An exposed patch of aromatic rings bordered by charged side chains sets a binder two chemical tasks: it must cover the rings and accommodate the charges beside them. The target here, a cold shock protein from Acholeplasmataceae, presented such a site across its strands and adjoining loops. Every structure and outcome below was computed, and none was checked by experiment.

Target sequence: MQDKKEQGTCRWFSKDKGYGFIISADGKDIFVHYSSIQTEVFGRKTLNENDKVEFTVKEGDRGAQAVDVVVVNE

Starting minibinder, 80 residues: MSEEEREERELKRLLLILMRRMVRANRTQIEIIFRGHTYTVYLIEDGEWWTILALRRGGPKKPVEVDMSKEEMEALLAAQ

Predicted complex (target, then binder):
Amino acid sequence: MQDKKEQGTCRWFSKDKGYGFIISADGKDIFVHYSSIQTEVFGRKTLNENDKVEFTVKEGDRGAQAVDVVVVNE
Amino acid sequence: MSEEEREERELKRLLLILMRRMVRANRTQIEIIFRGHTYTVYLIEDGEWWTILALRRGGPKKPVEVDMSKEEMEALLAAQ
Repeated sequence: MQDKKEQGTCRWFSKDKGYGFIISADGKDIFVHYSSIQTEVFGRKTLNENDKVEFTVKEGDRGAQAVDVVVVNE
Repeated sequence: MSEEEREERELKRLLLILMRRMVRANRTQIEIIFRGHTYTVYLIEDGEWWTILALRRGGPKKPVEVDMSKEEMEALLAAQ
């Protein structure tokens, strides 16, 4: 099983470009593309700076990415 | 010109050099040290653009960003 969920915080996300970075609990920056965000805000898959998130890290030939990203505030 | 503006300009020049090398080497992520700080540098292919982003460890949330069109990058690679 490779469904280990991690927690982190959105460091920065560009709504214009559709990507950004999550800082994980261990302080690493993890790339996130909007298509991997499950949470919608006003019909958009996006993140805001400082959103708390849960996600899974996917290793690929282009490095680590966050997938199945869900905002978990409140 | 402030010291912060000078440092950012120098970093962007380095990022332009790194972008070309990373595209040529098919590398999308590297770690560098610049002026005593560790940066993670990401190369992103975004439509008709190459974008390089530098995130300083423990630094500002917004990355330093440099873009170059794919057309311009192809011309640079062909000239070398």

Each step made substitutions in the baseline, the best design up to that point. Because they came in groups, their individual effects could only be inferred.

## Step 1: Positions 44, 61 and 62

The binder's isoleucine 44 was changed to tyrosine, lysine 61 to histidine and lysine 62 to phenylalanine. Ile44 had touched target Tyr19 and Phe31, Lys61 target Arg11, Glu49 and Asn50, and Lys62 target Trp12. Predicted affinity was far lower, and the binder could not be placed reliably. Three new rings may have been too much to accommodate.

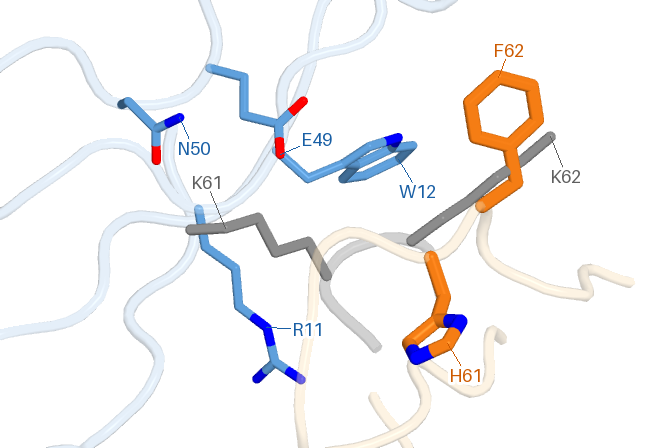
Lysine 61 to histidine and lysine 62 to phenylalanine, with old side chains gray, new ones orange, and target Arg11, Trp12, Glu49 and Asn50 blue. The close-ups each come from a single predicted structure, whose polar contacts are dashed; the text counts only contacts that most of the models share.

## Step 2: Positions 42, 43 and 46

This step changed tyrosine 42 to phenylalanine, leucine 43 to valine and aspartate 46 to serine, all in the binder's second strand. Tyr42 had rested on target Phe21, Leu43 had no lasting contact, and Asp46 had grazed target Lys17 and Tyr19.

Predicted affinity was far higher, and the variant became the baseline. Phe42 reached target Asp29 and Phe31 as well as Phe21, while Val43 and Ser46 gained no contacts. Losing the hydroxyl plausibly let the ring settle closer without burying a polar group.

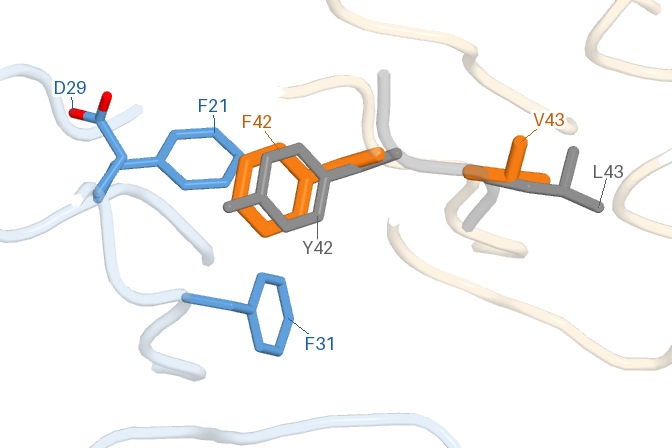
Tyrosine 42 to phenylalanine and leucine 43 to valine, with target Phe21, Asp29 and Phe31.

## Step 3: Positions 42 and 63

Next came phenylalanine 42 to isoleucine and proline 63 to isoleucine. Phe42 had covered target Phe21, Asp29 and Phe31, and Pro63 target Trp12. The result was far lower predicted affinity, with no dependable binding geometry. The interface may have needed the flat ring, the proline's rigidity, or both.

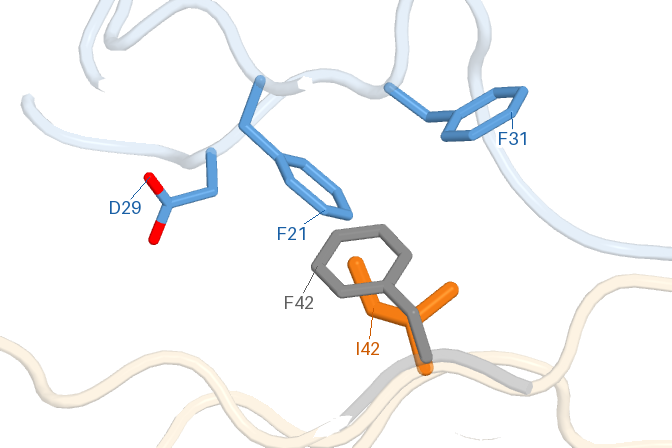
Phenylalanine 42 to isoleucine, with target Phe21, Asp29 and Phe31.

## Step 4: Positions 44 and 65

Isoleucine 44 went to leucine and glutamate 65 to glutamine. Ile44 had lain against target Tyr19 and Phe31, while Glu65 had formed a salt bridge with target Lys17. Predicted affinity was lower. Leu44 kept both contacts, but Gln65 only brushed target Trp12 and Lys17, making the lost charge pair the likelier cause.

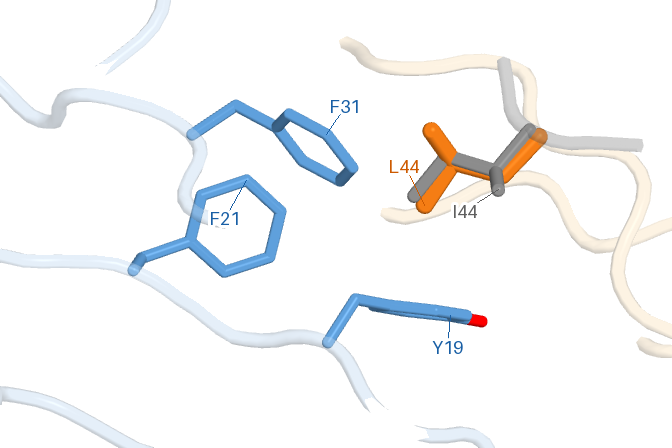
Isoleucine 44 to leucine, with target Tyr19, Phe21 and Phe31.

## Step 5: Positions 42 and 44

Changing phenylalanine 42 to arginine and isoleucine 44 to phenylalanine altered the pair covering target Tyr19, Phe21, Asp29 and Phe31. Predicted affinity came out far lower, and the complex was uncertain. Burying a charge among rings may have been costly, and Phe44 may have added crowding.

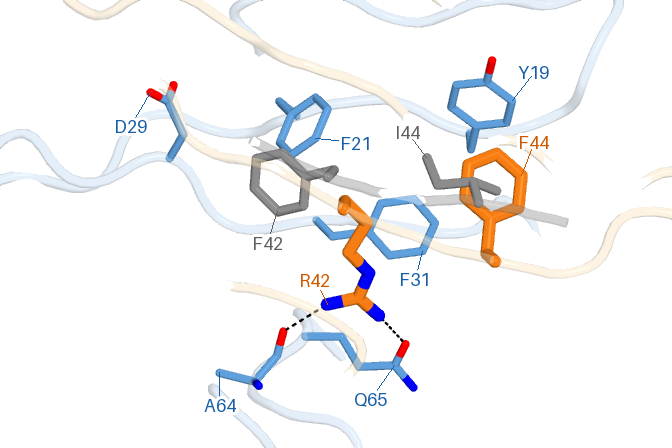
Phenylalanine 42 to arginine and isoleucine 44 to phenylalanine, with target Tyr19, Phe21, Asp29 and Phe31.

## Step 6: Positions 57 and 65

The substitutions were arginine 57 to glutamate and glutamate 65 to aspartate. Arg57 had skimmed target Gly27, and Glu65 had paired with target Lys17. Predicted affinity was essentially unchanged, so the baseline stayed. Glu57 had no stable contact and Asp65 preserved the salt bridge, suggesting that charge mattered more than length at position 65.

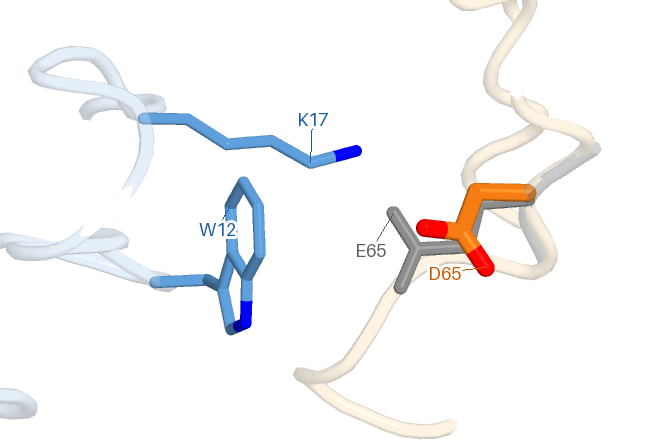
Glutamate 65 to aspartate, with target Trp12 and Lys17.

## Step 7: Positions 55 and 57

Leucine 55 was changed to tyrosine and arginine 57 to valine. Leu55 had nestled against target Arg11, Phe21 and Asp29, whereas Arg57 had scarcely reached target Gly27. This gave far lower predicted affinity and no trustworthy placement. Tyrosine was perhaps too bulky for the space leucine had filled.

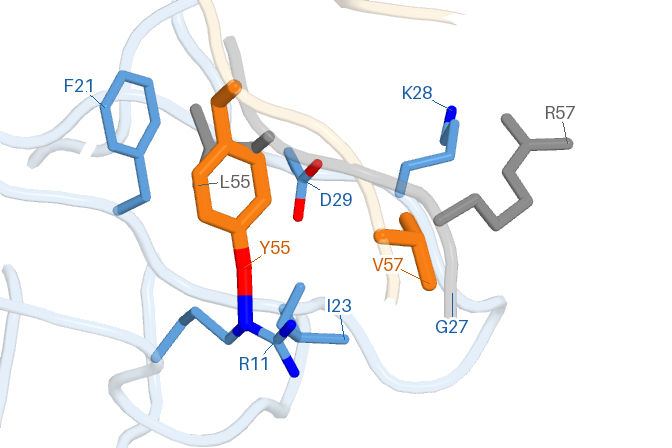
Leucine 55 to tyrosine and arginine 57 to valine, with target Arg11, Phe21, Gly27 and Asp29.

## Step 8: Positions 44, 53 and 55

This variant combined isoleucine 44 to threonine, leucine 53 to arginine and leucine 55 to isoleucine. Together the old residues had covered target Arg11, Tyr19, Phe21, Asp29 and Phe31. Predicted affinity was far lower, with no reliable complex. Polar and charged groups probably made a poor cover for the rings.

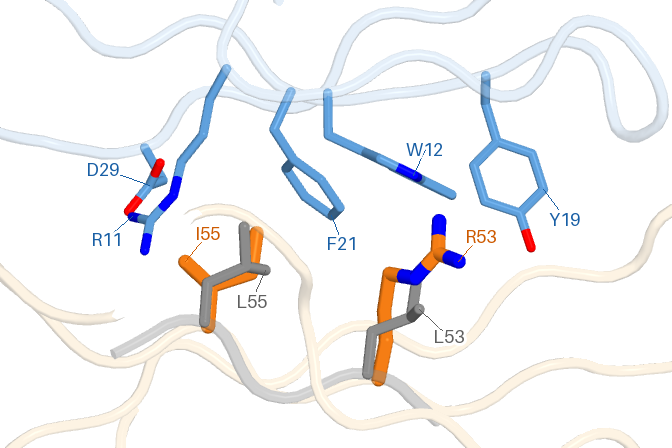
Leucine 53 to arginine and leucine 55 to isoleucine, with target Arg11, Tyr19, Phe21 and Asp29.

## Step 9: Positions 28 and 40

Threonine 28 went to glycine and threonine 40 to serine. Thr28 had leaned on target Arg62 and hydrogen-bonded to its backbone, while Thr40 had grazed target Asp29.

With higher predicted affinity, this became the baseline. Gly28 and Ser40 made only glancing contacts, but binder Val43 gained a backbone hydrogen bond to target Arg62. A smaller, more flexible loop residue may have let that arginine approach the binder's strand.

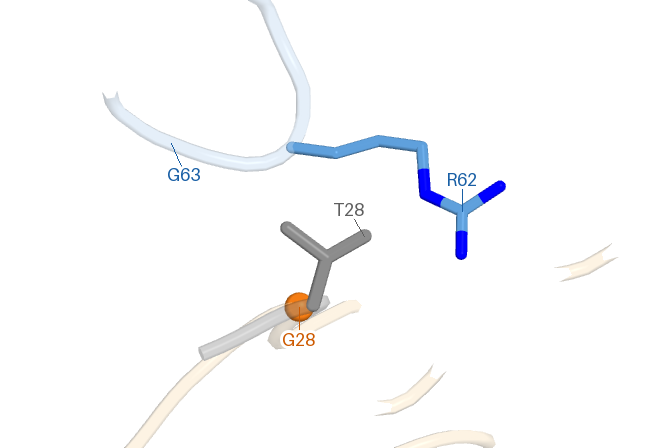
Threonine 28 to glycine, with target Arg62 and Gly63.

## Step 10: Positions 61 and 63

The step changed lysine 61 to aspartate and proline 63 to methionine. Lys61 had engaged target Arg11, Glu49 and Asn50, and Pro63 target Trp12. Predicted affinity was far lower.

Asp61 formed a salt bridge with Arg11 but sat near the like-charged Glu49, and Met63 still touched Trp12. Binder positions 60 and 61 lost their backbone hydrogen bonds to Arg11, and Lys62 left Trp12. One new charge pair apparently could not offset repulsion and a disturbed loop.

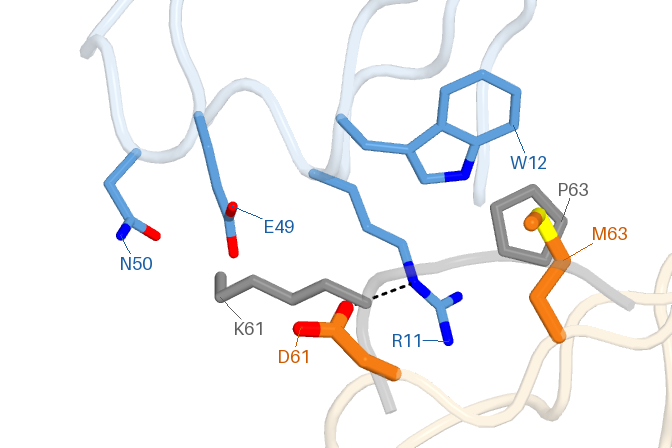
Lysine 61 to aspartate and proline 63 to methionine, with target Arg11, Trp12, Glu49 and Asn50.

## Step 11: Positions 55 and 61

Leucine 55 to methionine and lysine 61 to tyrosine replaced two residues that had touched target Arg11. Far lower predicted affinity followed. Met55 kept leucine's partners, but Tyr61 lacked the hydrogen bonds to target Arg11 and Asn50, and binder Leu53 and Lys62 lost target Trp12. The tyrosine may have displaced the loop.

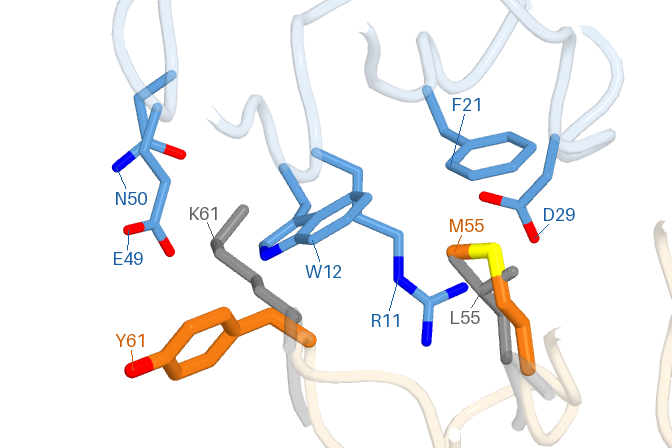
Leucine 55 to methionine and lysine 61 to tyrosine, with target Arg11, Trp12, Phe21 and Asn50.

## Step 12: Positions 45, 53 and 67

Glutamate 45 went to arginine, leucine 53 to glycine and aspartate 67 to phenylalanine. Glu45 had brushed target Arg62, Leu53 had covered target Trp12, Tyr19 and Phe21, and Asp67 had paired with target Lys17. Predicted affinity was far lower, and the binder's position was uncertain. Repulsion from Arg62, a strand loosened by glycine and a lost salt bridge were all plausible causes.

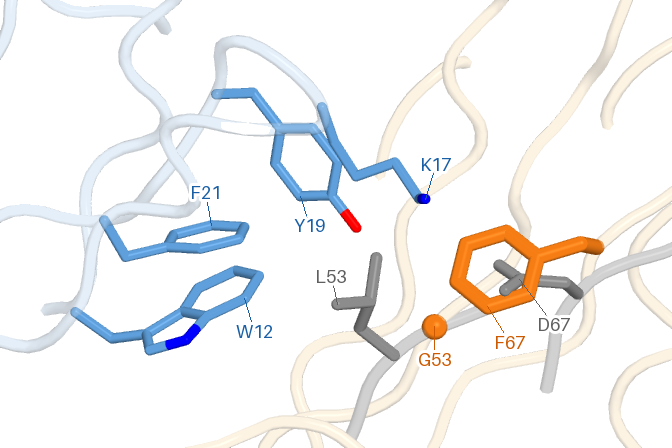
Leucine 53 to glycine and aspartate 67 to phenylalanine, with target Trp12, Lys17, Tyr19 and Phe21.

## Step 13: Positions 28 and 53

The substitutions were glycine 28 to tyrosine and leucine 53 to alanine. Gly28 had hardly reached target Arg62, while Leu53 had spanned target Trp12, Tyr19 and Phe21. Predicted affinity was higher, and both were carried forward.

Ala53 retained only Phe21, but Tyr28 lay against Arg62. Although binder Val43 lost its bond to that arginine, binder Glu45 gained a salt bridge to it and Gln29 a hydrogen bond to its backbone. These gains may have outweighed the reduced packing at position 53.

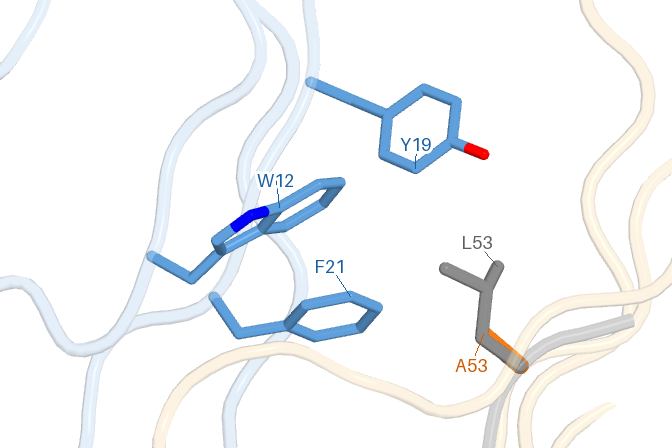
Leucine 53 to alanine, with target Trp12, Tyr19 and Phe21.

## Step 14: Positions 55 and 62

Leucine 55 was changed to tyrosine and lysine 62 to tyrosine. Leu55 had contacted target Arg11, Phe21 and Asp29, and Lys62 target Trp12. The variant had far lower predicted affinity and could not be placed with confidence. As in step 7, a ring at position 55 may not have fitted.

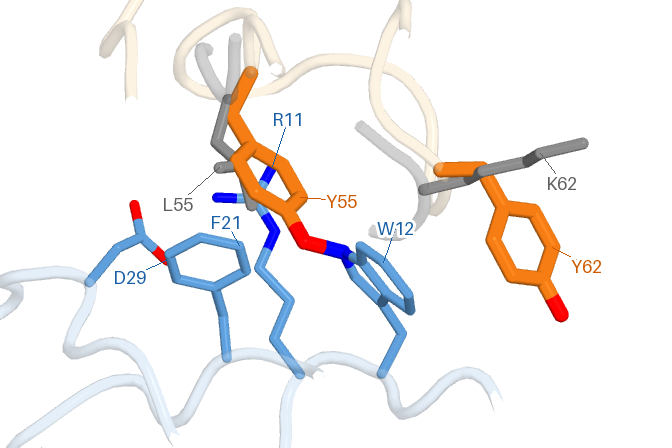
Leucine 55 to tyrosine and lysine 62 to tyrosine, with target Arg11, Trp12, Phe21 and Asp29.

## Step 15: Positions 28 and 55

Tyrosine 28 went to threonine and leucine 55 to alanine. Tyr28 had rested on target Arg62, and Leu55 on target Arg11, Phe21 and Asp29. Predicted affinity ended far lower. Ala55 reached only Phe21. Thr28 touched Arg62 and bonded to its backbone, but binder Gln29 and Glu45 lost their bonds to it. Both regions probably contributed.

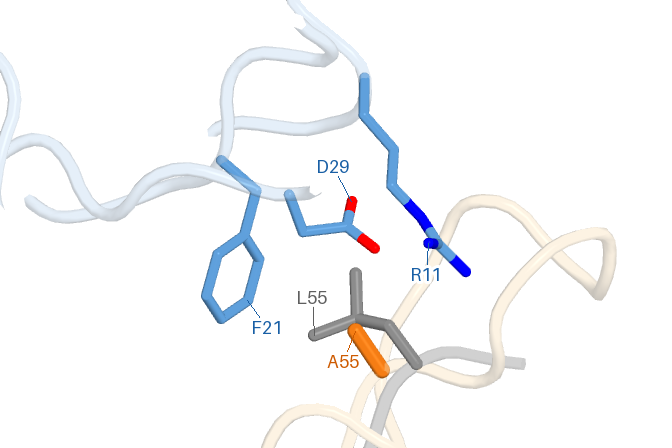
Leucine 55 to alanine, with target Arg11, Phe21 and Asp29.

## Step 16: Positions 44 and 61

This step paired isoleucine 44 to asparagine with lysine 61 to arginine. Ile44 had touched target Tyr19 and Phe31, and Lys61 target Arg11, Glu49 and Asn50. Predicted affinity was lower. Arg61 reproduced lysine's contacts while Asn44 lost Tyr19, pointing to poorer nonpolar packing as the likelier reason.

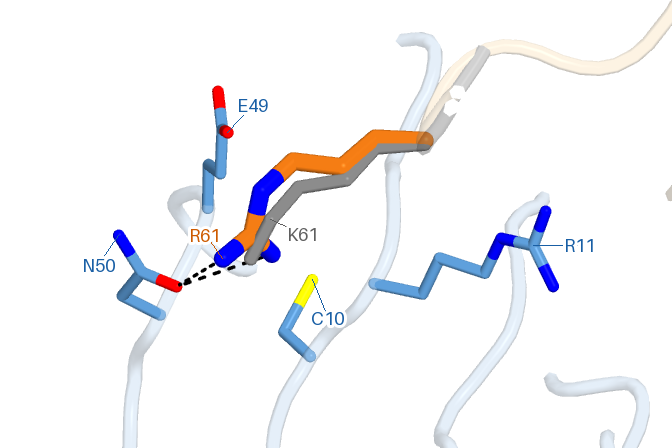
Lysine 61 to arginine, with target Arg11, Glu49 and Asn50.

## The resulting design

The best design was that of step 13, with far higher predicted affinity than the start and a confidently modelled interface. It carried Tyr28, Ser40, Phe42, Val43, Ser46 and Ala53.

Final sequence: MSEEEREERELKRLLLILMRRMVRANRYQIEIIFRGHTYSVFVIESGEWWTIAALRRGGPKKPVEVDMSKEEMEALLAAQ

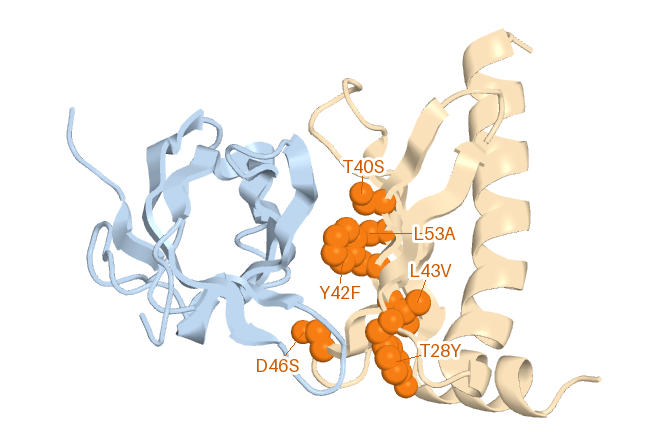
The whole final complex, with the target pale blue, the binder pale orange and side chains that differ from the start as orange spheres.

The predictions favored a nonpolar center of binder Phe42, Ile44 and Leu55 over target Tyr19, Phe21 and Phe31, with alanine sufficient at position 53. Shape appeared to matter, since every variant that replaced one of those three fared worse, though always alongside other substitutions.

Around that center, they favored acidic residues at binder positions 65 and 67 for target Lys17, and binder Tyr28, Gln29 and Glu45 around target Arg62. The binder's backbone at positions 56, 60 and 61 held target Arg11, while Lys62 and Pro63 covered target Trp12. A long, positive side chain appeared to suit position 61, beside target Glu49 and Asn50.

The predictions disfavored variants that put polar or charged groups in the center, rings at binder positions 44 or 55, or acidic or aromatic residues at 61, as well as those that removed a negative charge facing target Lys17.